Biochemist: A loop tyrosine, offering both a ring and a hydroxyl, stands out at this site on a biotin-dependent carboxyltransferase family protein from Streptomycetaceae.

The target is: MTPPPIAGPATTDTGPAEDTGPDTDPDVAARDEEGNRVRDRGGAETDAPGPYDGSPAHAGAGGARTGPALEVVRAGALTTVQDLGRPGHAHLGVPRSGALDEPAHRLANRLLHNPVTAATLETTVTGCAVRALAPLVAVVTGAPCPVTVAGRPAPWGRPVRVPAGAELEAGPVTYGVRGYVGFAGGVDADPVLGSRATDLLSGLGPAPLRDGDRLRLGTPYGARGAYADVVAAPWQAPPHTLVLPVVPGPRADWFTAAALHTLTSGDYRVSATGNRIGLRLDGPPLERAHDGELPSEGMALGAIQVPPDGRPVVFLADHPVTGGYPVIGVVPEDALAAAAQAPPGTPVRFVPARP

The starting 85-residue minibinder is: SRKLMDEVFRLINLLQSLTDYVEFGNFGRVRNGIIKIHREVRDFIENYEPSDDDEINRKFEELKEIFEELKEKAREKGLPELINA

Here is the predicted structure of the unmutated complex.
């Protein structure tokens, strides 16, 4: 047979890489690789990146996915599969899901030459650890944390090789909340309504990770040398005070004039009870001007919903599709990554958004 | 013992998300998921055996408090599935 020897040397990347890997390549051909082992059936693996020469190269097609590519050693407090989510299905009662810090998620995929639709693991505070069942390439982005491979320090924010049998660990975050662990080829979960994302409450997509889970990866798209030491712009920590622009409405009329003033003048802090549904805030309550019930209405990403106790929540990616509490304002989507990365106790100020 | 603490934290995260969804949203599509989470936490609470690690036991008490808060919220919202399940 034609066993091509693999001696692909690492090459220095001379410029920013483009994300040009489509996910429509046919990769159904069976692979006879060493990726199959502790289980009876396995996922696929590839190790055929091409050199970086000014054009992207597909990993060599061929070989079947024969087994899972990784095993979860420590799932951490909450680790989910995320991608860009499934917006546009509110009429089915389906929340959008998706990465809370979308820029960090996208950066992981870009560094790995994955398609924009590829999934990563989103961790919460405590990181996670996985064991490679076959050689793989990973990157950790989002909230900074110690990264180790086989117990030895590895760089955060750069792709790293993980040999078969080695453990990759993203440790507890040193600041922020959400970390992202990307893998060349992306996490290979079945799409539901166009997305691989976990929806925690509806049960769409994969369940949150548990120790012992085994995951498959897609076929890597990047050339072997394309993972050289090029680092994109670093993750930017949210400022010490989180400043959230607010577009008023749609139910500003449900609040007293004092409450509308309090929203932009009050001292808020991120509550310890925040999650993927919303950023709950401690601070001065926002008093309603009406005693009646508001009919249920559609909820938007970034909506500031105010329950009867007056304590606002800023909706994030897992927000409900509809709700009955009035919305005093909406935080624009481009501010929500910072909101999702603000730790408990972070001071929060709302400011009027510019028209 | 680390695995037990991680499981308690996981269930606290699930309950906090569930409680916020019950507070802020309409249930429709997520109703079965809510019931499953409630049963999982109930079963964990009923089968819990105290740890030698006092920090884990304290977090378990926090989990129980959040679970009771969810039941009270369900009563307020008229959701017998979360009270009786």
């Amino acid at each position: 047979m034609t066993p091509p020897p693999i001696a692909g040397p690492a090459t220095t990347d001379t410029g920013p890489a483009e994300d040009t890997g489509p996910d429509t390549d046919p990769d159904v051909a069976a692979r006879d690789e060493e990726g199959n082992r502790v289980r009876d059936r396995g996922g696929a693996e590839t190790d055929a990146p091409g050199p970086y020469d000014g054009s992207p190269a597909h990993a060599g097609a061929g070989g079947a996915r024969t087994g899972p590519a990784l095993e979860v050693v420590r799932a951490g407090a909450l680790t989910t599969v995320q991608d860009l989510g499934r917006p546009g299905h509110a009429h089915l009662g389906v929340p959008r899901s998706g990465a809370l810090d979308e820029p960090a998620h996208r950066l992981a995929n870009r560094l790995l030459h994955n398609p924009v639709t590829a999934a990563t693991l989103e961790t919460t505070v405590t990181g996670c650890a996985v064991r490679a069942l076959a050689p793989l390439v990973a990157v950790v982005t989002g909230a900074p944390c110690p990264v180790t491979v086989a117990g030895r320090p590895a760089p955060w924010g750069r792709p790293v090789r993980v040999p078969a049998g080695a453990e990759l660990e993203a440790g507890p975050v040193t600041y922020g909340v959400r970390g992202y662990v990307g893998f060349a080829g992306g996490v290979d979960a079945d799409p539901v309504l166009g997305s691989r994302a976990t929806d925690l409450l509806s049960g769409l997509g994969p369940a949150p990770l548990r120790d012992g889970d085994r995951l498959r990866l897609g076929t890597p798209y990047g050339a072997r040398g394309a993972y050289a030491d090029v680092v994109a712009a670093p993750w930017q920590a949210p400022p010490h005070t989180l400043v959230l622009p607010v577009v008023p409405g749609p139910r500003a009329d449900w609040f007293t004039a004092a409450a509308l003033h309090t929203l932009t003048s009050g001292d808020y802090r991120v509550s310890a009870t925040g999650n993927r549904i919303g950023l709950r805030l401690d601070g001065p309550p926002l008093e309603r001007a009406h005693d009646g019930e508001l009919p249920s209405e559609g909820m938007a990403l970034g909506a500031i919903q105010v329950p009867p106790d007056g304590r606002p929540v800023v909706f994030l990616a897992d927000h409900p599709v509809t709700g009955g509490y009035p919305v005093i304002g909406v935080v624009p989507e481009d501010a929500l990554a910072a909101a999702a990365q603000a730790p408990p106790g972070t001071p929060v100020r709302f400011v009027p958004a510019r028209p | 013992s680390r695995k037990l603490m991680d499981e308690v934290f996981r269930l606290i995260n699930l309950l906090q998300s569930l409680t916020d969804y019950v507070e802020f949203g309409n249930f429709g599509r997520v109703r079965n998921g809510i019931i499953k989470i409630h049963r999982e936490v109930r079963d964990f609470i009923e089968n819990y055996e105290p740890s030698d690690d006092d920090e884990i036991n304290r977090k378990f008490e926090e989990l129980k408090e959040i679970f009771e808060e969810l039941k009270e919220k369900a009563r307020e919202k008229g959701l017998p599935e979360l009270i009786n399940a």

Structural biologist: Every structure and binding effect here is computed, not measured.

Biochemist: Is the binder candidate F9W/N26Y a poorer binder than the start?

Structural biologist: No, it is predicted to be equivalent, so the start stays. In helix 1, F9 rests on target A77, whereas tryptophan meets target P4 and P5. In the following loop, Y26 trades asparagine's hydrogen bonds to target S296 and T322 for packing against T322. The backbone-to-backbone bond with T322 survives, which may cushion the change.

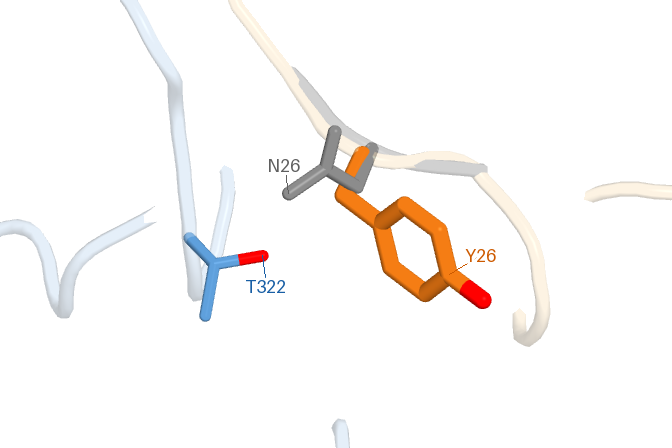
N26Y beside target T322, with the old binder laid onto the new pose, the old side chain gray, the new one orange and target residues blue. The close-ups each come from a single predicted structure, whose polar contacts are dashed; the text follows the consensus of the predictions, so the two can differ.

Biochemist: Give a verdict on K77I: tighter, looser, or the same?

Structural biologist: Looser, by prediction. K77, in binder helix 3, hydrogen-bonds to that loop tyrosine, target Y325. Isoleucine's side chain cannot do so, a plausible cause, though this candidate cannot be placed reliably on the target.

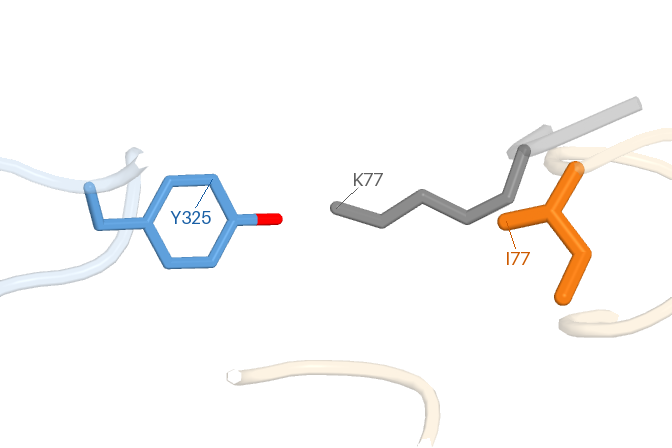
K77I beside target Y325.

Biochemist: Rate G25V/K77V: helps, hurts, or neutral?

Structural biologist: It hurts predicted binding badly, and the pose is uncertain. Valine at 77 also cannot bond to target Y325. The binder's loop G25 grazes target P320, T322 and G323, where a branched side chain might crowd the interface or strain the turn. Neither edit's share is isolated.

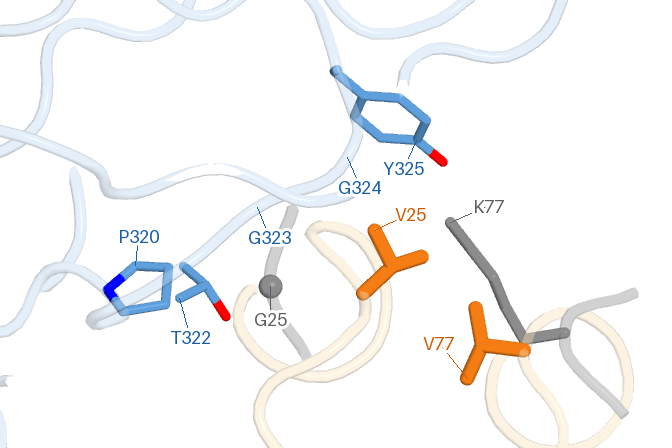
G25V/K77V with target P320, T322, G323 and Y325.

Biochemist: Is E23N a poorer binder than the best design so far?

Structural biologist: Yes, poorer in the prediction. E23, in helix 1, lies against target Y325 and hydrogen-bonds to it. The shorter asparagine leaves only a backbone hydrogen bond, and binder K77 loses its bond to Y325 too. New packing of binder L18 on target L201 apparently cannot compensate.

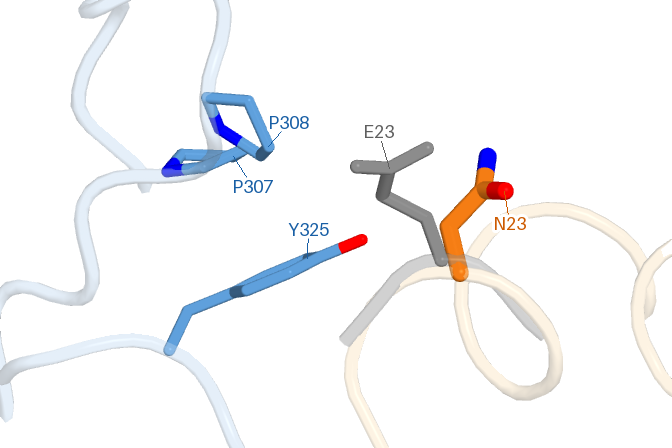
E23N with target P307, P308 and Y325.

Biochemist: And F24V: tighter, looser, or the same?

Structural biologist: Looser, as modelled. At the end of helix 1, F24 nestles among target R280, Q305, P307, V313, F315 and Y325. Valine is probably too small to fill that pocket, although there is no dependable pose to confirm it.

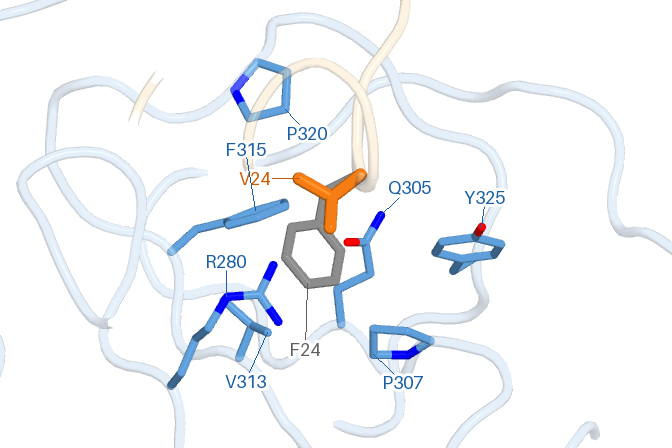
F24V among target R280, Q305, P307, V313, F315 and Y325.

Biochemist: Does N13F help, hurt, or make no difference?

Structural biologist: It helps predicted binding and is carried forward. N13, midway along helix 1, only brushes target A77 and L78. Phenylalanine packs against both and against target T124, suggesting that this largely nonpolar patch favors a broad hydrophobic ring over a small amide.

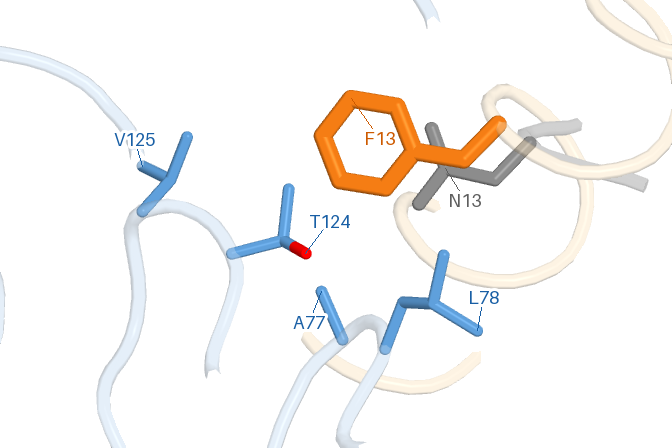
N13F with target A77, L78, T124 and V125.

Biochemist: Does adding K77Y make a poorer binder than N13F alone?

Structural biologist: Yes, it is expected to bind less well. Tyrosine still hydrogen-bonds to target Y325, but binder E23 loses its own bond there and forms a salt bridge with target R280. I infer that Y325 is better served by lysine and glutamate together.

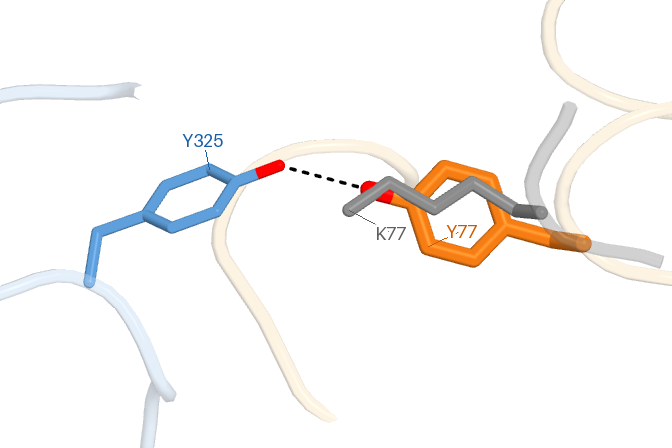
K77Y beside target Y325.

Biochemist: Your verdict on Q16S/L18A: tighter, looser, or the same?

Structural biologist: Far tighter, by prediction, so both helix 1 edits join N13F. Q16 leans on target T273, whereas S16 hydrogen-bonds to target N275 through both side chain and backbone. L18 has no consistent target contact, and A18 just skims target L201. Binder R29 also gains packing on target V94. The short serine's bonds are an appealing explanation, but either edit could contribute.

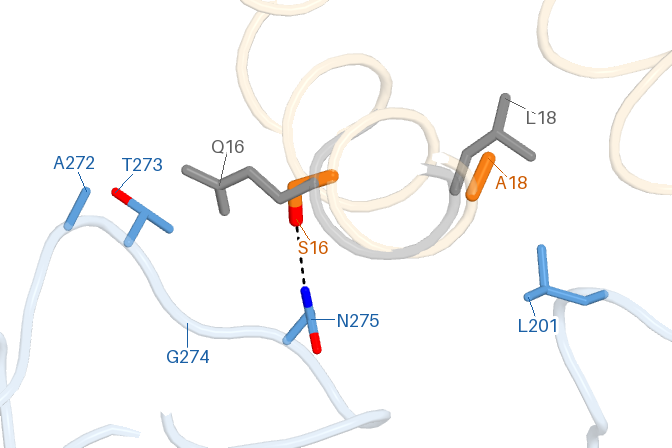
Q16S/L18A with target L201, T273, G274 and N275.

Biochemist: How does D20N rate: helpful, harmful, or neutral?

Structural biologist: Harmful to computed binding. Asparagine keeps this helix 1 position's hydrogen bond to target N275 and its packing on target I277, but loses the salt bridge to target R280. Binder S16 also loses a bond to N275, and binder E23 lets go of target Y325. With the shape so similar, the negative charge seems to matter.

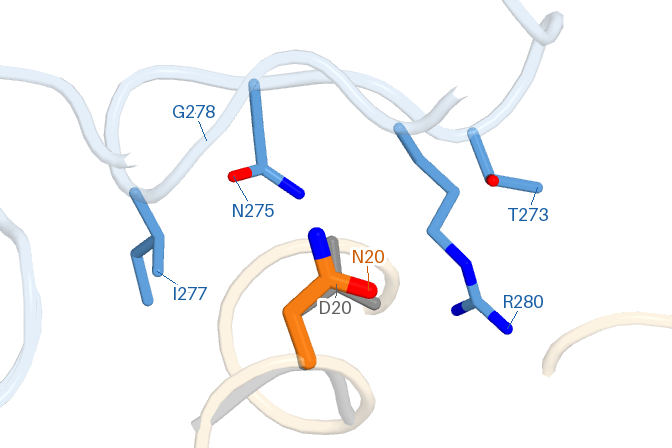
D20N with target N275, I277 and R280.

Biochemist: Is F24D a poorer binder than the best design so far?

Structural biologist: Yes, predicted to be far poorer. Aspartate hydrogen-bonds to target Q305, but the ring's packing disappears and the binder shifts. Binder F13 leaves target A77, and binder S16 loses its backbone bond with target N275. As with valine, the pocket is probably underfilled, now with the added cost of putting a charge among hydrophobic groups.

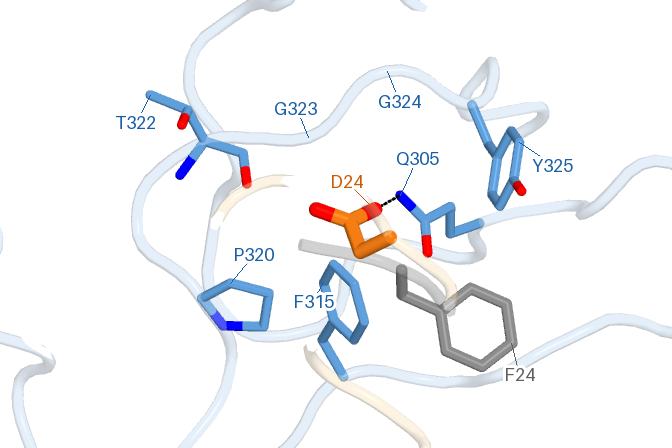
F24D with target Q305, F315, P320 and Y325.

Biochemist: Is binding with D6K/G25Q tighter, looser, or the same?

Structural biologist: Far looser, as computed, with no trustworthy placement. D6, early in helix 1, sits against target G76 and A77, while glutamine adds bulk where G25 approaches target P320, T322 and G323. Both candidates replacing that glycine fare badly, so I suspect it needs to stay, but each carries another edit.

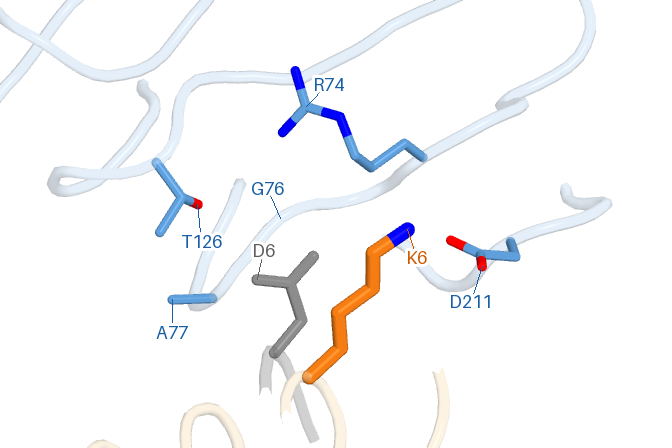
D6K with target R74, G76, A77, T126 and D211.

Biochemist: Rate F27V: helps, hurts, or neutral?

Structural biologist: It helps in the prediction and joins the best design so far. Neither residue at this binder loop position touches the target consistently. Binder S17 gains packing against target I277, so the effect may be indirect, but the contacts do not really explain it.

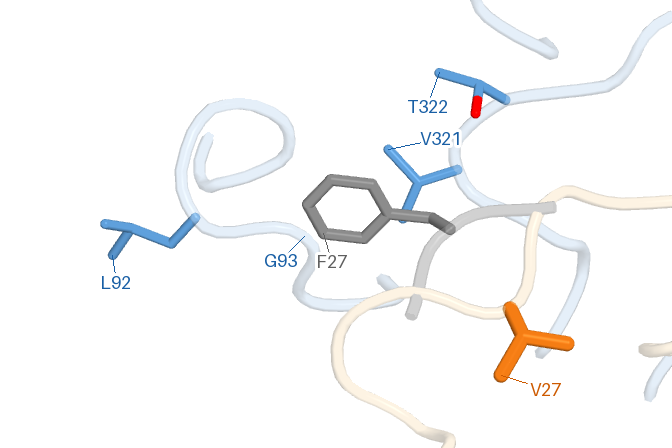
F27V with target L92, G93, V321 and T322.

Biochemist: Does D6L/R29M make that design a poorer binder?

Structural biologist: No, modelled binding is equivalent, and neither edit is kept. L6 retains contact with target G76 and A77 and adds T126, while binder E7 loses its salt bridge to target R210. In the binder loop, M29 gives up arginine's hydrogen bond to the target L92 backbone, but stays against target G93 and V94 and reaches S202. Gains and losses may cancel.

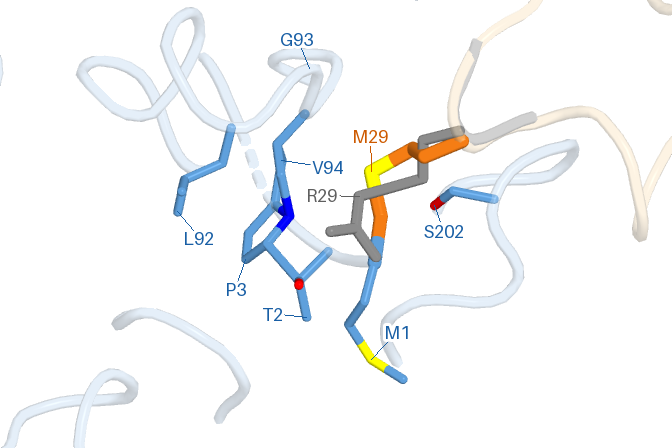
R29M with target L92, G93, V94 and S202.

Biochemist: What about R29F: tighter, looser, or the same?

Structural biologist: About the same, by prediction, so R29 stays. The ring lies across target G93, V94, S202 and L204. That wider packing may repay the lost hydrogen bond to target L92.

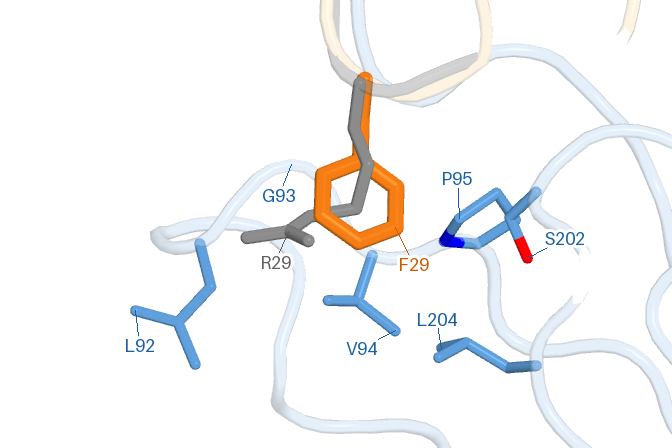
R29F with target L92, G93, V94, S202 and L204.

Biochemist: Does D6Y help, hurt, or come out neutral?

Structural biologist: Neutral for predicted binding, so D6 stays. Tyrosine keeps the contacts with target G76 and A77, adds packing on target R74 and T126, and hydrogen-bonds to R74. Binder E7 again loses its salt bridge to target R210, perhaps offsetting those gains.

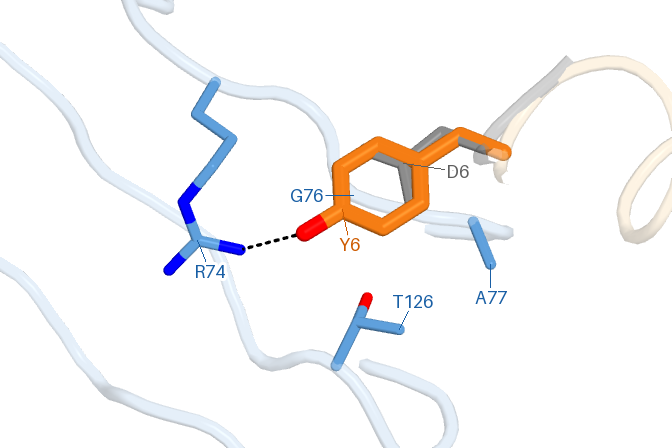
D6Y with target R74, G76, A77 and T126.

Biochemist: Which design ranks best overall?

Structural biologist: The one carrying N13F/Q16S/L18A/F27V. It is predicted to bind far better than the start, with a confidently modelled interface.

Its sequence is: SRKLMDEVFRLIFLLSSATDYVEFGNVGRVRNGIIKIHREVRDFIENYEPSDDDEINRKFEELKEIFEELKEKAREKGLPELINA

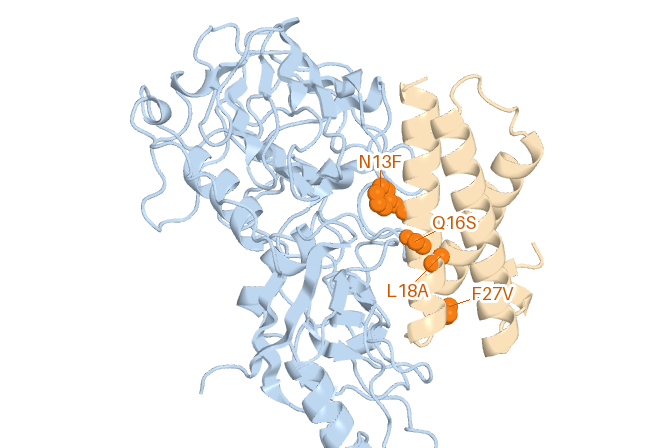
The final complex, with the target pale blue, the binder pale orange and side chains that differ from the start as orange spheres.

Biochemist: So what does this target want from a binder?

Structural biologist: The predictions favor an interface carried mainly by helix 1, with aromatic rings at binder 24, in the pocket around target F315, and at binder 13, against target L78 and T124. They favor aspartate at 20 for target R280, and glutamate at 23 with lysine at 77 for target Y325. Serine at 16, bonding to target N275, is favored together with alanine at 18, and valine outranks phenylalanine at 27.

Binder positions 6 and 29 accept some hydrophobic or aromatic replacements without predicted gain. The things to avoid are shrinking or charging residue 24, neutralizing residue 20, disturbing the hydrogen bonds to target Y325 and, less certainly, replacing the binder's G25.